The target is the putative 4-hydroxy-4-methyl-2-oxoglutarate aldolase of Mycobacterium bovis.

Target sequence: MAISFRPTADLVDDIGPDVRSCDLQFRQFGGRSQFAGPISTVRCFQDNALLKSVLSQPSAGGVLVIDGAGSLHTALVGDVIAELARSTGWTGLIVHGAVRDAAALRGIDIGIKALGTNPRKSTKTGAGERDVEITLGGVTFVPGDIAYSDDDGIIVV

Starting minibinder sequence: GPELSPEVEALLEAYARRYRAAPNSRRRREILREAMERLHRDFGDELSDEQAAFFAQTLVNAAGEPYDF

Here is the predicted structure of the unmutated complex.
């Protein structure tokens, strides 16, 4: 069951001052500038094996929130991981960290928000946690809640 | 895991060989995209989402070691 996108400004107008709006400023890298879907989460530090395994599972338009602790030292997502996510049905990735292959990412039909870029690869040990609550920019991303993302920001419902 | 027909398994093996031989991540991404497009074009009517995801997962792990990004 896929979630239909709604503009984040419209969600704020409907929900009002208690809306869960993320204060972090992300850059958009993917081929979709707007996306929405049920949240899944991964916490990891400079290691992308766990998020790769999560993205390998079928998704009905899910959004993966990846808390890389804000590290810009290595990329957590590059062009193969983004293409994998698109091909298994994910609609968007929200990366508290860095990505690589920015030019290629623009040609992949998935939403990608990240803090920035680094061409260095992360490690692949599998260290990290999945399905945990992640707090970014004053908002807690809870698995199963719905994320809405566009050029104005990220709303969680 | 989900069962794949012999025809889909043959397709997977053909693309897995190309994936293992690819010299960089750009070529691997192109192979993955091509494989998934062909999978859906030629077998889409008979595949579940779980089967397509299993195909993709198997392909991106075909090289074994941490080559993918």
């Amino acid at each position: 069951m896929a979630i239909s996108f709604r503009p984040t400004a419209d969600l704020v107008d409907d929900i009002g001052p208690d809306v869960r709006s993320c204060d972090l400023q992300f850059r958009q890298f993917g081929g979709r500038s707007q996306f929405a879907g049920p949240i899944s989460t991964v916490r990891c530090f400079q290691d992308n094996a766990l998020l790769k395994s999560v993205l390998s599972q079928p998704s009905a338009g899910g959004v993966l929130v990846i808390d890389g602790a804000g590290s810009l030292h290595t990329a957590l997502v590059g062009d193969v991981i983004a293409e994998l996510a698109r091909s298994t049905g994910w609609t968007g990735l929200i990366v508290h960290g860095a990505v690589r292959d920015a030019a290629a990412l623009r040609g992949i039909d998935i939403g990608i928000k990240a803090l920035g870029t680094n061409p260095r690869k992360s490690t692949k040990t599998g260290a990290g946690e999945r399905d945990v609550e992640i707090t970014l920019g004053g908002v807690t991303f809870v698995p199963g809640d719905i994320a809405y993302s566009d050029d104005d920001g990220i709303i969680v419902v | 895991g989900p069962e794949l027909s012999p025809e889909v398994e043959a397709l997977l093996e053909a693309y897995a060989r190309r994936y293992r031989a690819a010299p960089n991540s750009r070529r691997r991404r192109e192979i993955l995209r091509e494989a998934m497009e062909r999978l859906h074009r030629d077998f889409g009517d008979e595949l579940s989402d779980e089967q397509a995801a299993f195909f993709a997962q198997t392909l991106v792990n075909a090289a074994g070691e941490p080559y993918d990004f």

Every structure and outcome here is a computational prediction, not a laboratory measurement.

## Variant 1: F69D

F69D improves predicted binding over the starting design, the first parent. The binder's C-terminal Phe69 lies in a target pocket that includes Arg100, Lys121 and Lys124. Asp69 gives up contacts with target Ala75, Leu76 and Val77, but gains a salt bridge to Lys124 and a hydrogen bond to Asn48. A carboxylate plausibly suits these positive surroundings better than a phenyl ring. This variant becomes the parent.

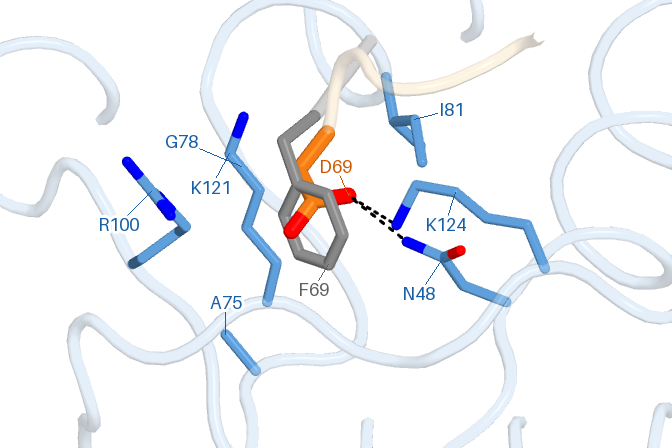
F69D, with the old side chain gray, the new one orange and target residues blue, including Asn48, Arg100, Lys121 and Lys124. In every panel, a dashed line is a polar contact in that particular model; some don't hold up in repeat predictions, and the text doesn't count them.

## Variant 2: R33K

With R33K, predicted affinity is lower. Arg33, on the binder's second helix, forms a salt bridge with target Glu83 and a hydrogen bond to the backbone of Gly107. Lysine still rests against Glu83 but makes neither bond, perhaps because it lacks arginine's reach and broad guanidinium group. The parent keeps arginine.

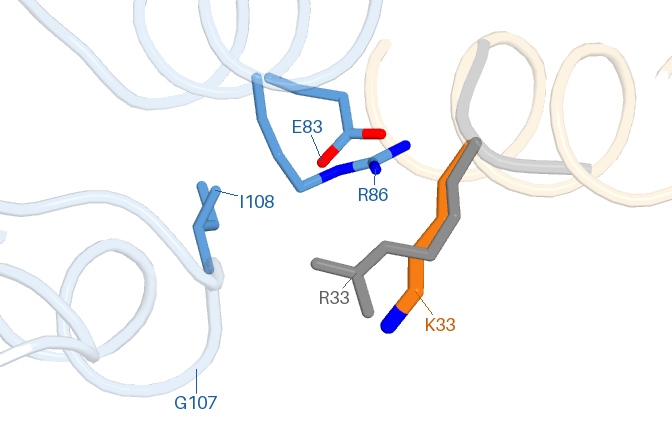
R33K beside target Glu83, Arg86, Gly107 and Ile108.

## Variant 3: D49M+V60L

D49M+V60L leaves predicted binding essentially unchanged. On the binder's third helix, Met49 settles against target Pro58, which the aspartate only grazes. Leu60 keeps valine's contact with target Leu84 but loses the one with Lys52. These small gains and losses may cancel, and neither swap is kept.

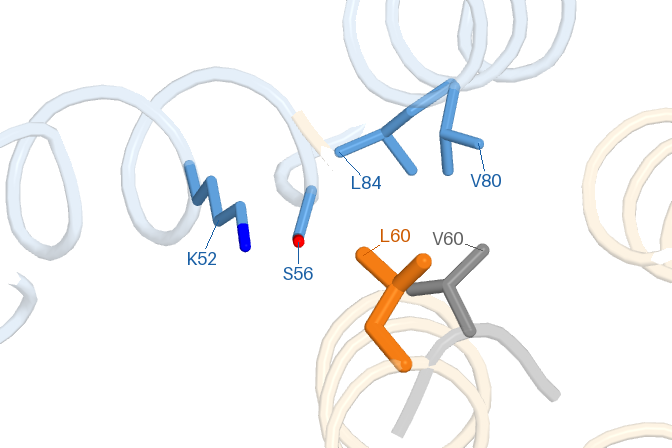
V60L among target Lys52, Ser56, Val80 and Leu84.

## Variant 4: R29K

R29K is expected to reduce affinity sharply. Arg29, on the binder's second helix, forms a salt bridge with target Asp79 and lies against Glu83 and Ile108. With lysine, the binder cannot be placed reliably, so there are no new contacts to interpret. Since the charge is preserved, arginine's shape and hydrogen-bonding geometry probably matter. The parent stands.

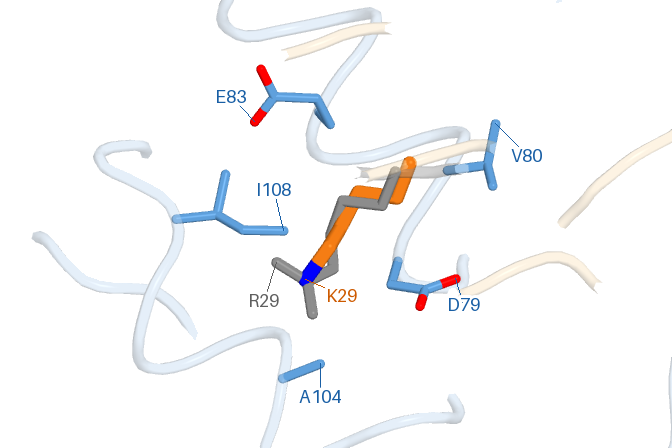
R29K with target Asp79, Val80, Glu83 and Ile108.

## Variant 5: A53S+D69Y

Predicted binding is greatly reduced by A53S+D69Y. The binder's Ser53 stays against target Pro58 and adds Thr88. Tyr69 hydrogen-bonds to target Ala75 and Ser122, but loses the Lys124 salt bridge and the Asn48 hydrogen bond. Removing the carboxylate may contribute, although the two swaps cannot be separated here. Both are dropped.

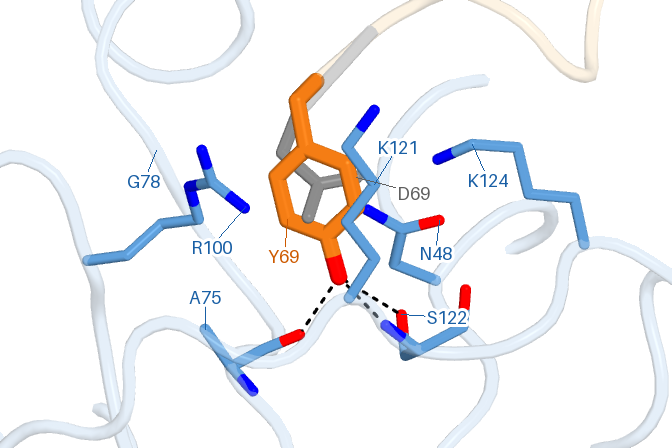
D69Y among target Asn48, Ala75, Arg100, Ser122 and Lys124.

## Variant 6: R33D

Predicted affinity is much lower with R33D. The binder's Arg33 pairs with target Glu83, and aspartate would put a negative charge near that same carboxylate. Repulsion is a reasonable guess, but the modelled arrangement is too uncertain to confirm it. The swap is discarded.

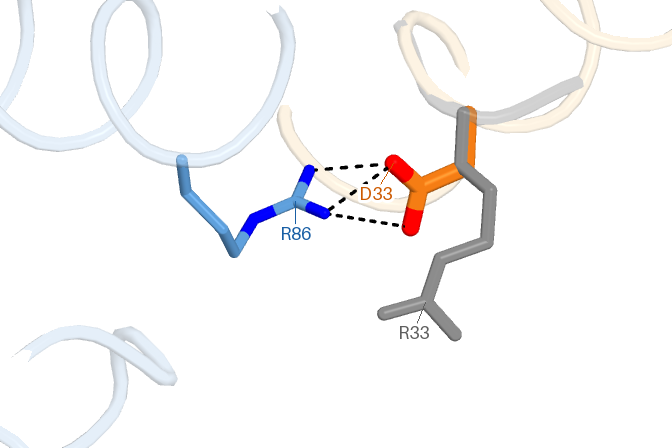
R33D near target Arg86, with the parent overlaid on the variant's pose.

## Variant 7: Q57L

Q57L is expected to enhance affinity greatly. On the binder's third helix, Gln57 contacts only target Ser56, whereas Leu57 spreads across Lys52, Ser53 and Ser56. Even polar residues offer carbon surfaces, such as the stem of a lysine, and leucine may cover these well. Elsewhere, binder Asp68 gains a backbone hydrogen bond to target Lys52, while binder Arg33 loses its bond to Gly107. This is the new parent.

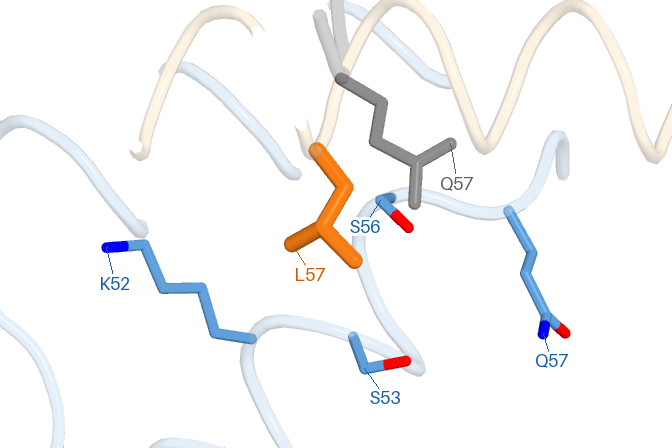
Q57L facing target Lys52, Ser53, Ser56 and Gln57.

## Variant 8: A56Q+L57S

A56Q+L57S strongly reduces predicted binding. In the parent, Ala56 sits at the edge of contact with target Ser56, Leu84 and Thr88, while Leu57 covers the target helix around Ser53. Glutamine might crowd the first site and serine leave the second bare, but no dependable pose emerges to tell these ideas apart. Neither swap is retained.

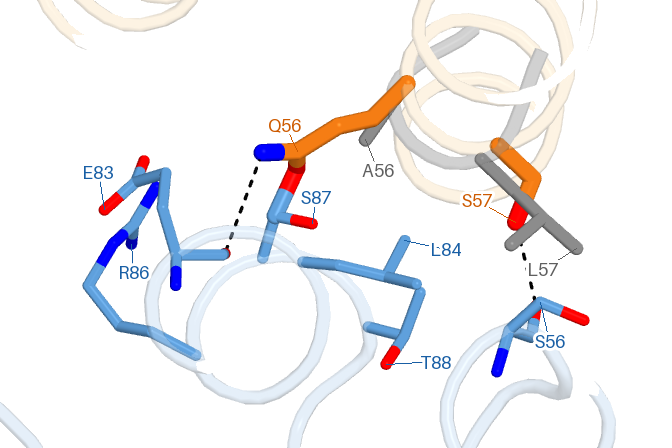
A56Q+L57S near target Ser56, Leu84, Ser87 and Thr88, with the parent overlaid on the variant's pose.

## Variant 9: R26A+Y67Q

Predicted affinity is slightly higher with R26A+Y67Q. Binder position 26 only skims target Asp79, before and after. In the binder's tail, Tyr67 hardly reaches target Lys124, whereas Gln67 lies against it, hydrogen-bonds to Lys52 and uses its backbone to bond with Lys121. The contacts point toward Gln67, though the swaps are not tested separately. Both pass into the parent.

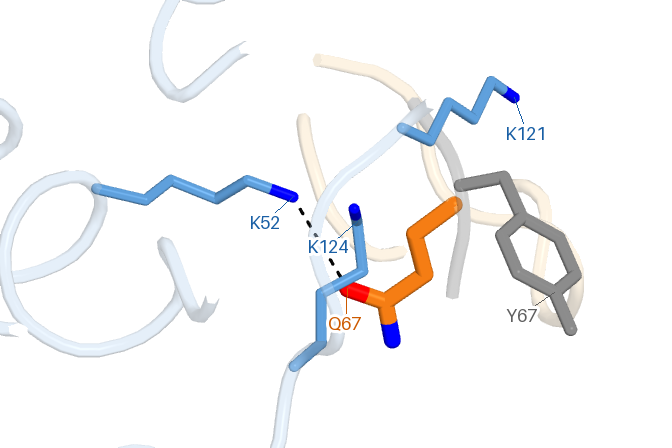
Y67Q with target Lys52, Lys121 and Lys124.

## Variant 10: A52I

A52I makes predicted affinity much lower. Ala52, on the binder's third helix, lies just within reach of target Ser56 and Pro58, and the larger isoleucine finds no lasting partner. Meanwhile binder Val60 moves from target Leu84 to Val80, and binder Asp68 loses its backbone bond to target Lys52. This suggests an unfavorable shift in how the helix sits. The parent keeps alanine.

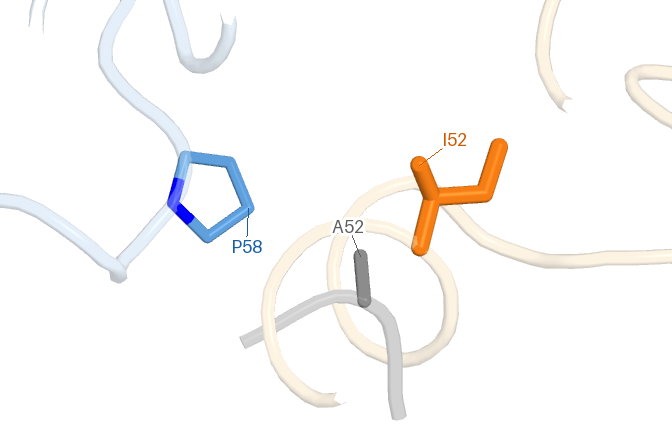
A52I near target Pro58.

## Variant 11: R33K+H40L+A52I

Predicted binding is improved by R33K+H40L+A52I. The binder's Lys33 touches target Glu83 without arginine's salt bridge, but also without its close approach to the positive Arg86. Leu40, like the histidine it replaces, only brushes target Ser87. Ile52 now rests on target Pro58.

R33K and A52I each reduce predicted binding when made alone, so context evidently matters. Arg33 has already lost its bond to target Gly107 in this parent, which may make it cheaper to replace, but the contacts do not fully explain the gain. All three swaps are carried forward.

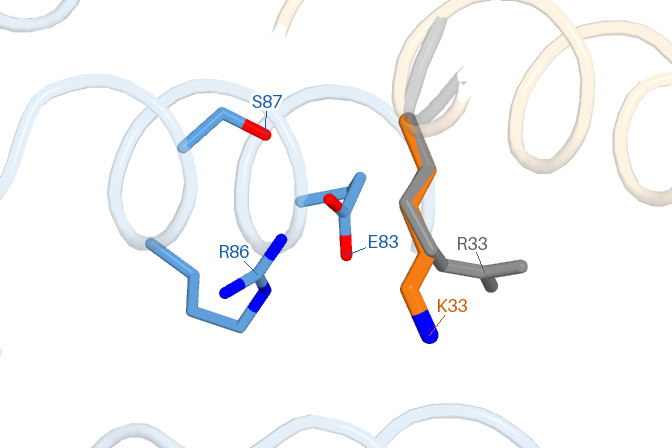
R33K beside target Glu83, Arg86 and Ser87.

## Variant 12: R29K+L32W

R29K+L32W is expected to reduce affinity severely. In the parent, Arg29 pairs with target Asp79, and Leu32 fits against target Glu83 and Leu84. The variant has no trustworthy placement on the target. Tryptophan may be too bulky, but R29K alone has a similar effect, so the cost of L32W is unknown. The parent stays.

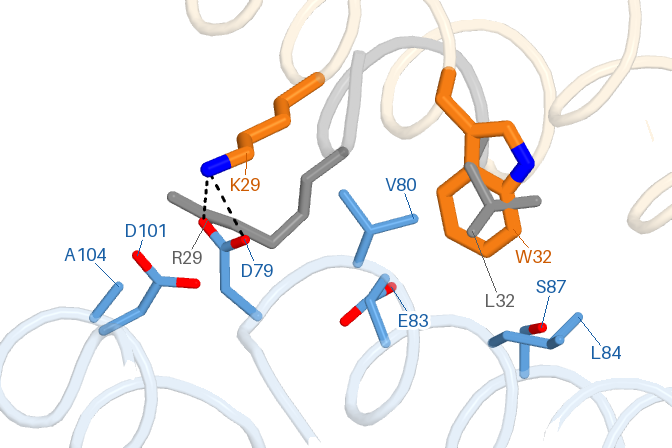
R29K+L32W with target Asp79, Val80, Glu83 and Leu84.

## Variant 13: I31V+A63Q+Q67Y

With I31V+A63Q+Q67Y, predicted affinity is about the same. Binder positions 31 and 63 make no persistent target contact in either form. Restoring Tyr67 removes the hydrogen bonds to target Lys52 and Lys121, while the backbone of binder Val60 picks up a bond to Lys52. Any advantage of Gln67 therefore seems modest. These swaps are not adopted.

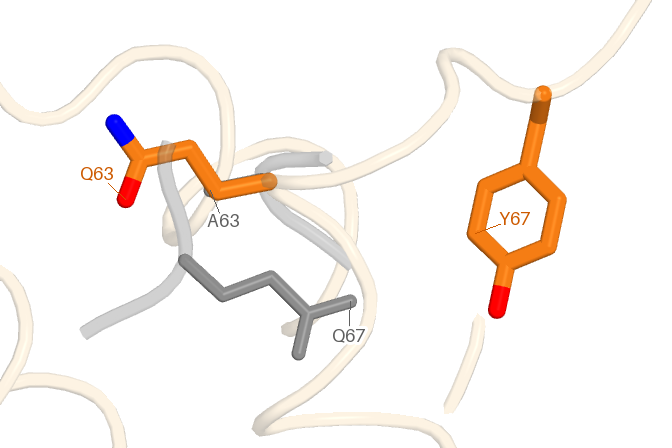
Q67Y and A63Q, with the parent overlaid on the variant's pose and no target residue near enough to draw.

## Variant 14: A53R

A53R reduces predicted binding. The binder's Ala53 touches target Gln57. Arginine keeps that contact, reaches target Ser56 and hydrogen-bonds to target Ser53, but binder Asp68 loses its backbone bond to Lys52. The added contacts may not repay that loss and the cost of confining a long, charged side chain. Alanine remains.

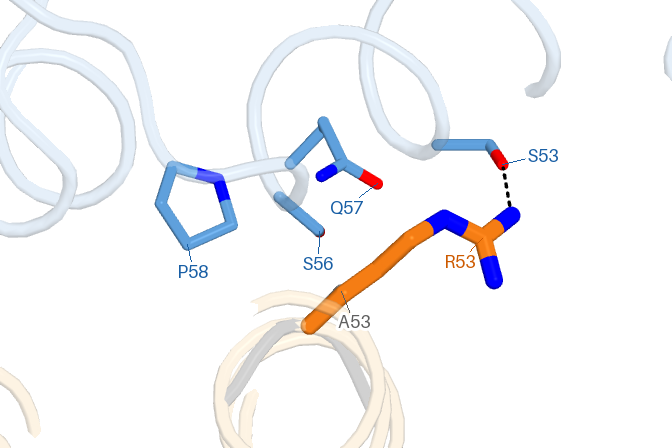
A53R against target Ser53, Ser56, Gln57 and Pro58.

## Variant 15: L57Q+Q67Y+D69P

Predicted binding is roughly unchanged by L57Q+Q67Y+D69P. The binder's Gln57 loses leucine's contact with target Lys52 but hydrogen-bonds to Ser53. Tyr67 trades glutamine's hydrogen bonds for packing against target Lys121. Pro69 gives up aspartate's salt bridge, lying instead on target Val80 and Ile81 with a backbone bond to Lys52.

Undoing earlier gains ought to be costly, and the contacts do not clearly show why it is not, although the rearranged tail may compensate. The parent is retained.

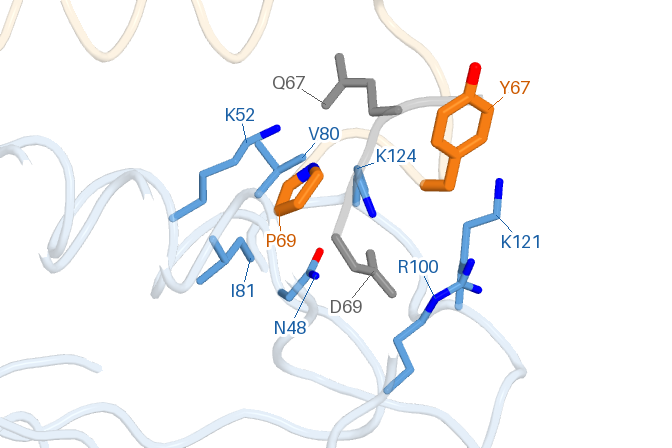
D69P and Q67Y among target Lys52, Val80, Ile81, Lys121 and Lys124.

## Variant 16: S25K+I52H+D69N

S25K+I52H+D69N lowers predicted affinity. On the binder's second helix, Lys25 replaces serine's hydrogen bond to target Asp79 with salt bridges to Asp79 and Asp101, but approaches the positive Arg100. His52 keeps isoleucine's contact with target Pro58. Asn69 is well hydrogen-bonded yet cannot form the salt bridge to target Lys124, and binder Gln67 loses its bonds to Lys52 and Lys121. The missing charge may matter, but no swap is isolated, and none is kept.

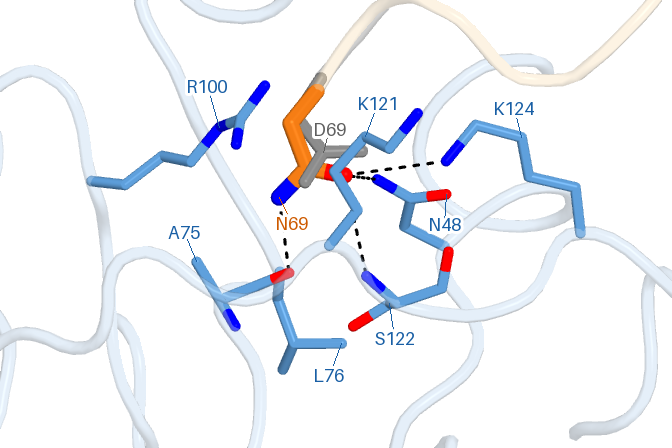
D69N among target Asn48, Ala75, Arg100, Ser122 and Lys124.

## Variant 17: S25K+A53T

S25K+A53T is expected to leave affinity about where it is. The binder's Lys25 again bridges to target Asp79 and Asp101 near Arg100, and Thr53 adds target Ser56 to alanine's contact with Gln57. However, binder Arg29, Leu57 and Val60 lose touch with target Ile108, Lys52 and Leu84, respectively. Lost packing and nearby like charge may offset the new salt bridges. Neither swap is taken up.

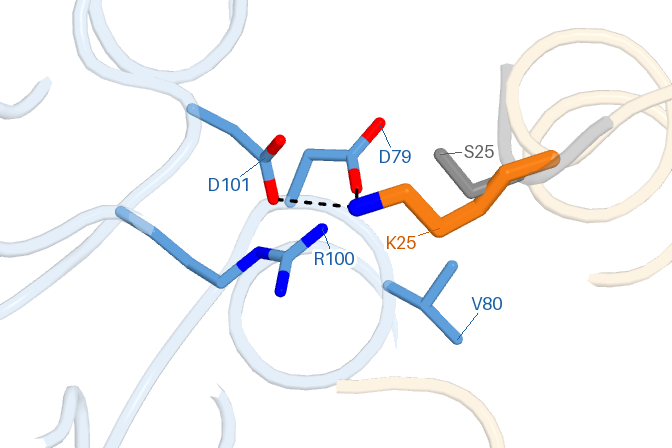
S25K among target Asp79, Val80, Arg100 and Asp101.

## What this target wants

The best design is variant 11, which carries R26A+R33K+H40L+A52I+Q57L+Y67Q+F69D. Its predicted affinity is much higher than that of the starting design, and its interface is modelled with confidence.

Final sequence: GPELSPEVEALLEAYARRYRAAPNSARRREILKEAMERLLRDFGDELSDEQIAFFALTLVNAAGEPQDD

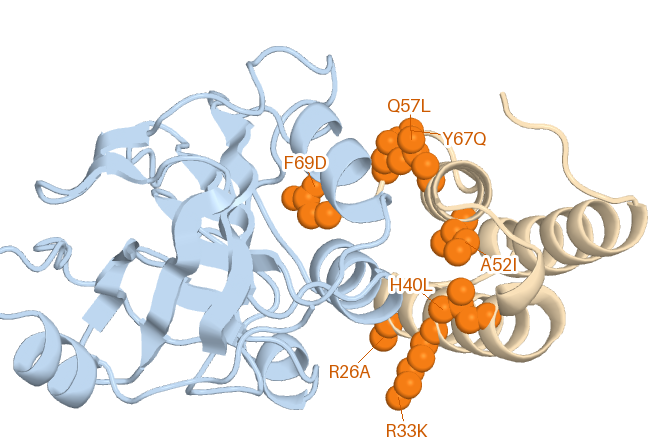
The whole final complex, with the target pale blue, the binder pale orange and side chains that differ from the start as orange spheres.

On the binder's second helix, the predictions favor arginine at position 29, paired with target Asp79; both variants with lysine there lose a reliable pose. Binder Ser25, Leu32 and Met36 line the same target helix, from Asp79 to Ser87. Position 33, facing target Glu83, suits a positive side chain, with lysine acceptable in some contexts, while aspartate is best avoided.

On the third helix, the predictions favor leucine at 57, spanning target Lys52, Ser53 and Ser56, and an aliphatic residue at 60 against target Leu84. Position 53 appears to prefer a small side chain to arginine. Isoleucine at 52 is favored only in combination with other swaps, and glutamine at 56 together with serine at 57 is strongly disfavored.

In the tail, the predictions favor aspartate at 69, among target Asn48, Arg100, Lys121 and Lys124, perhaps with a little help from glutamine at 67. Designs with an aromatic residue or asparagine at 69 have lower predicted affinity, although proline is tolerated in one combination. Throughout, extra bulk or charge is best treated with caution when it adds a contact at the expense of existing ones.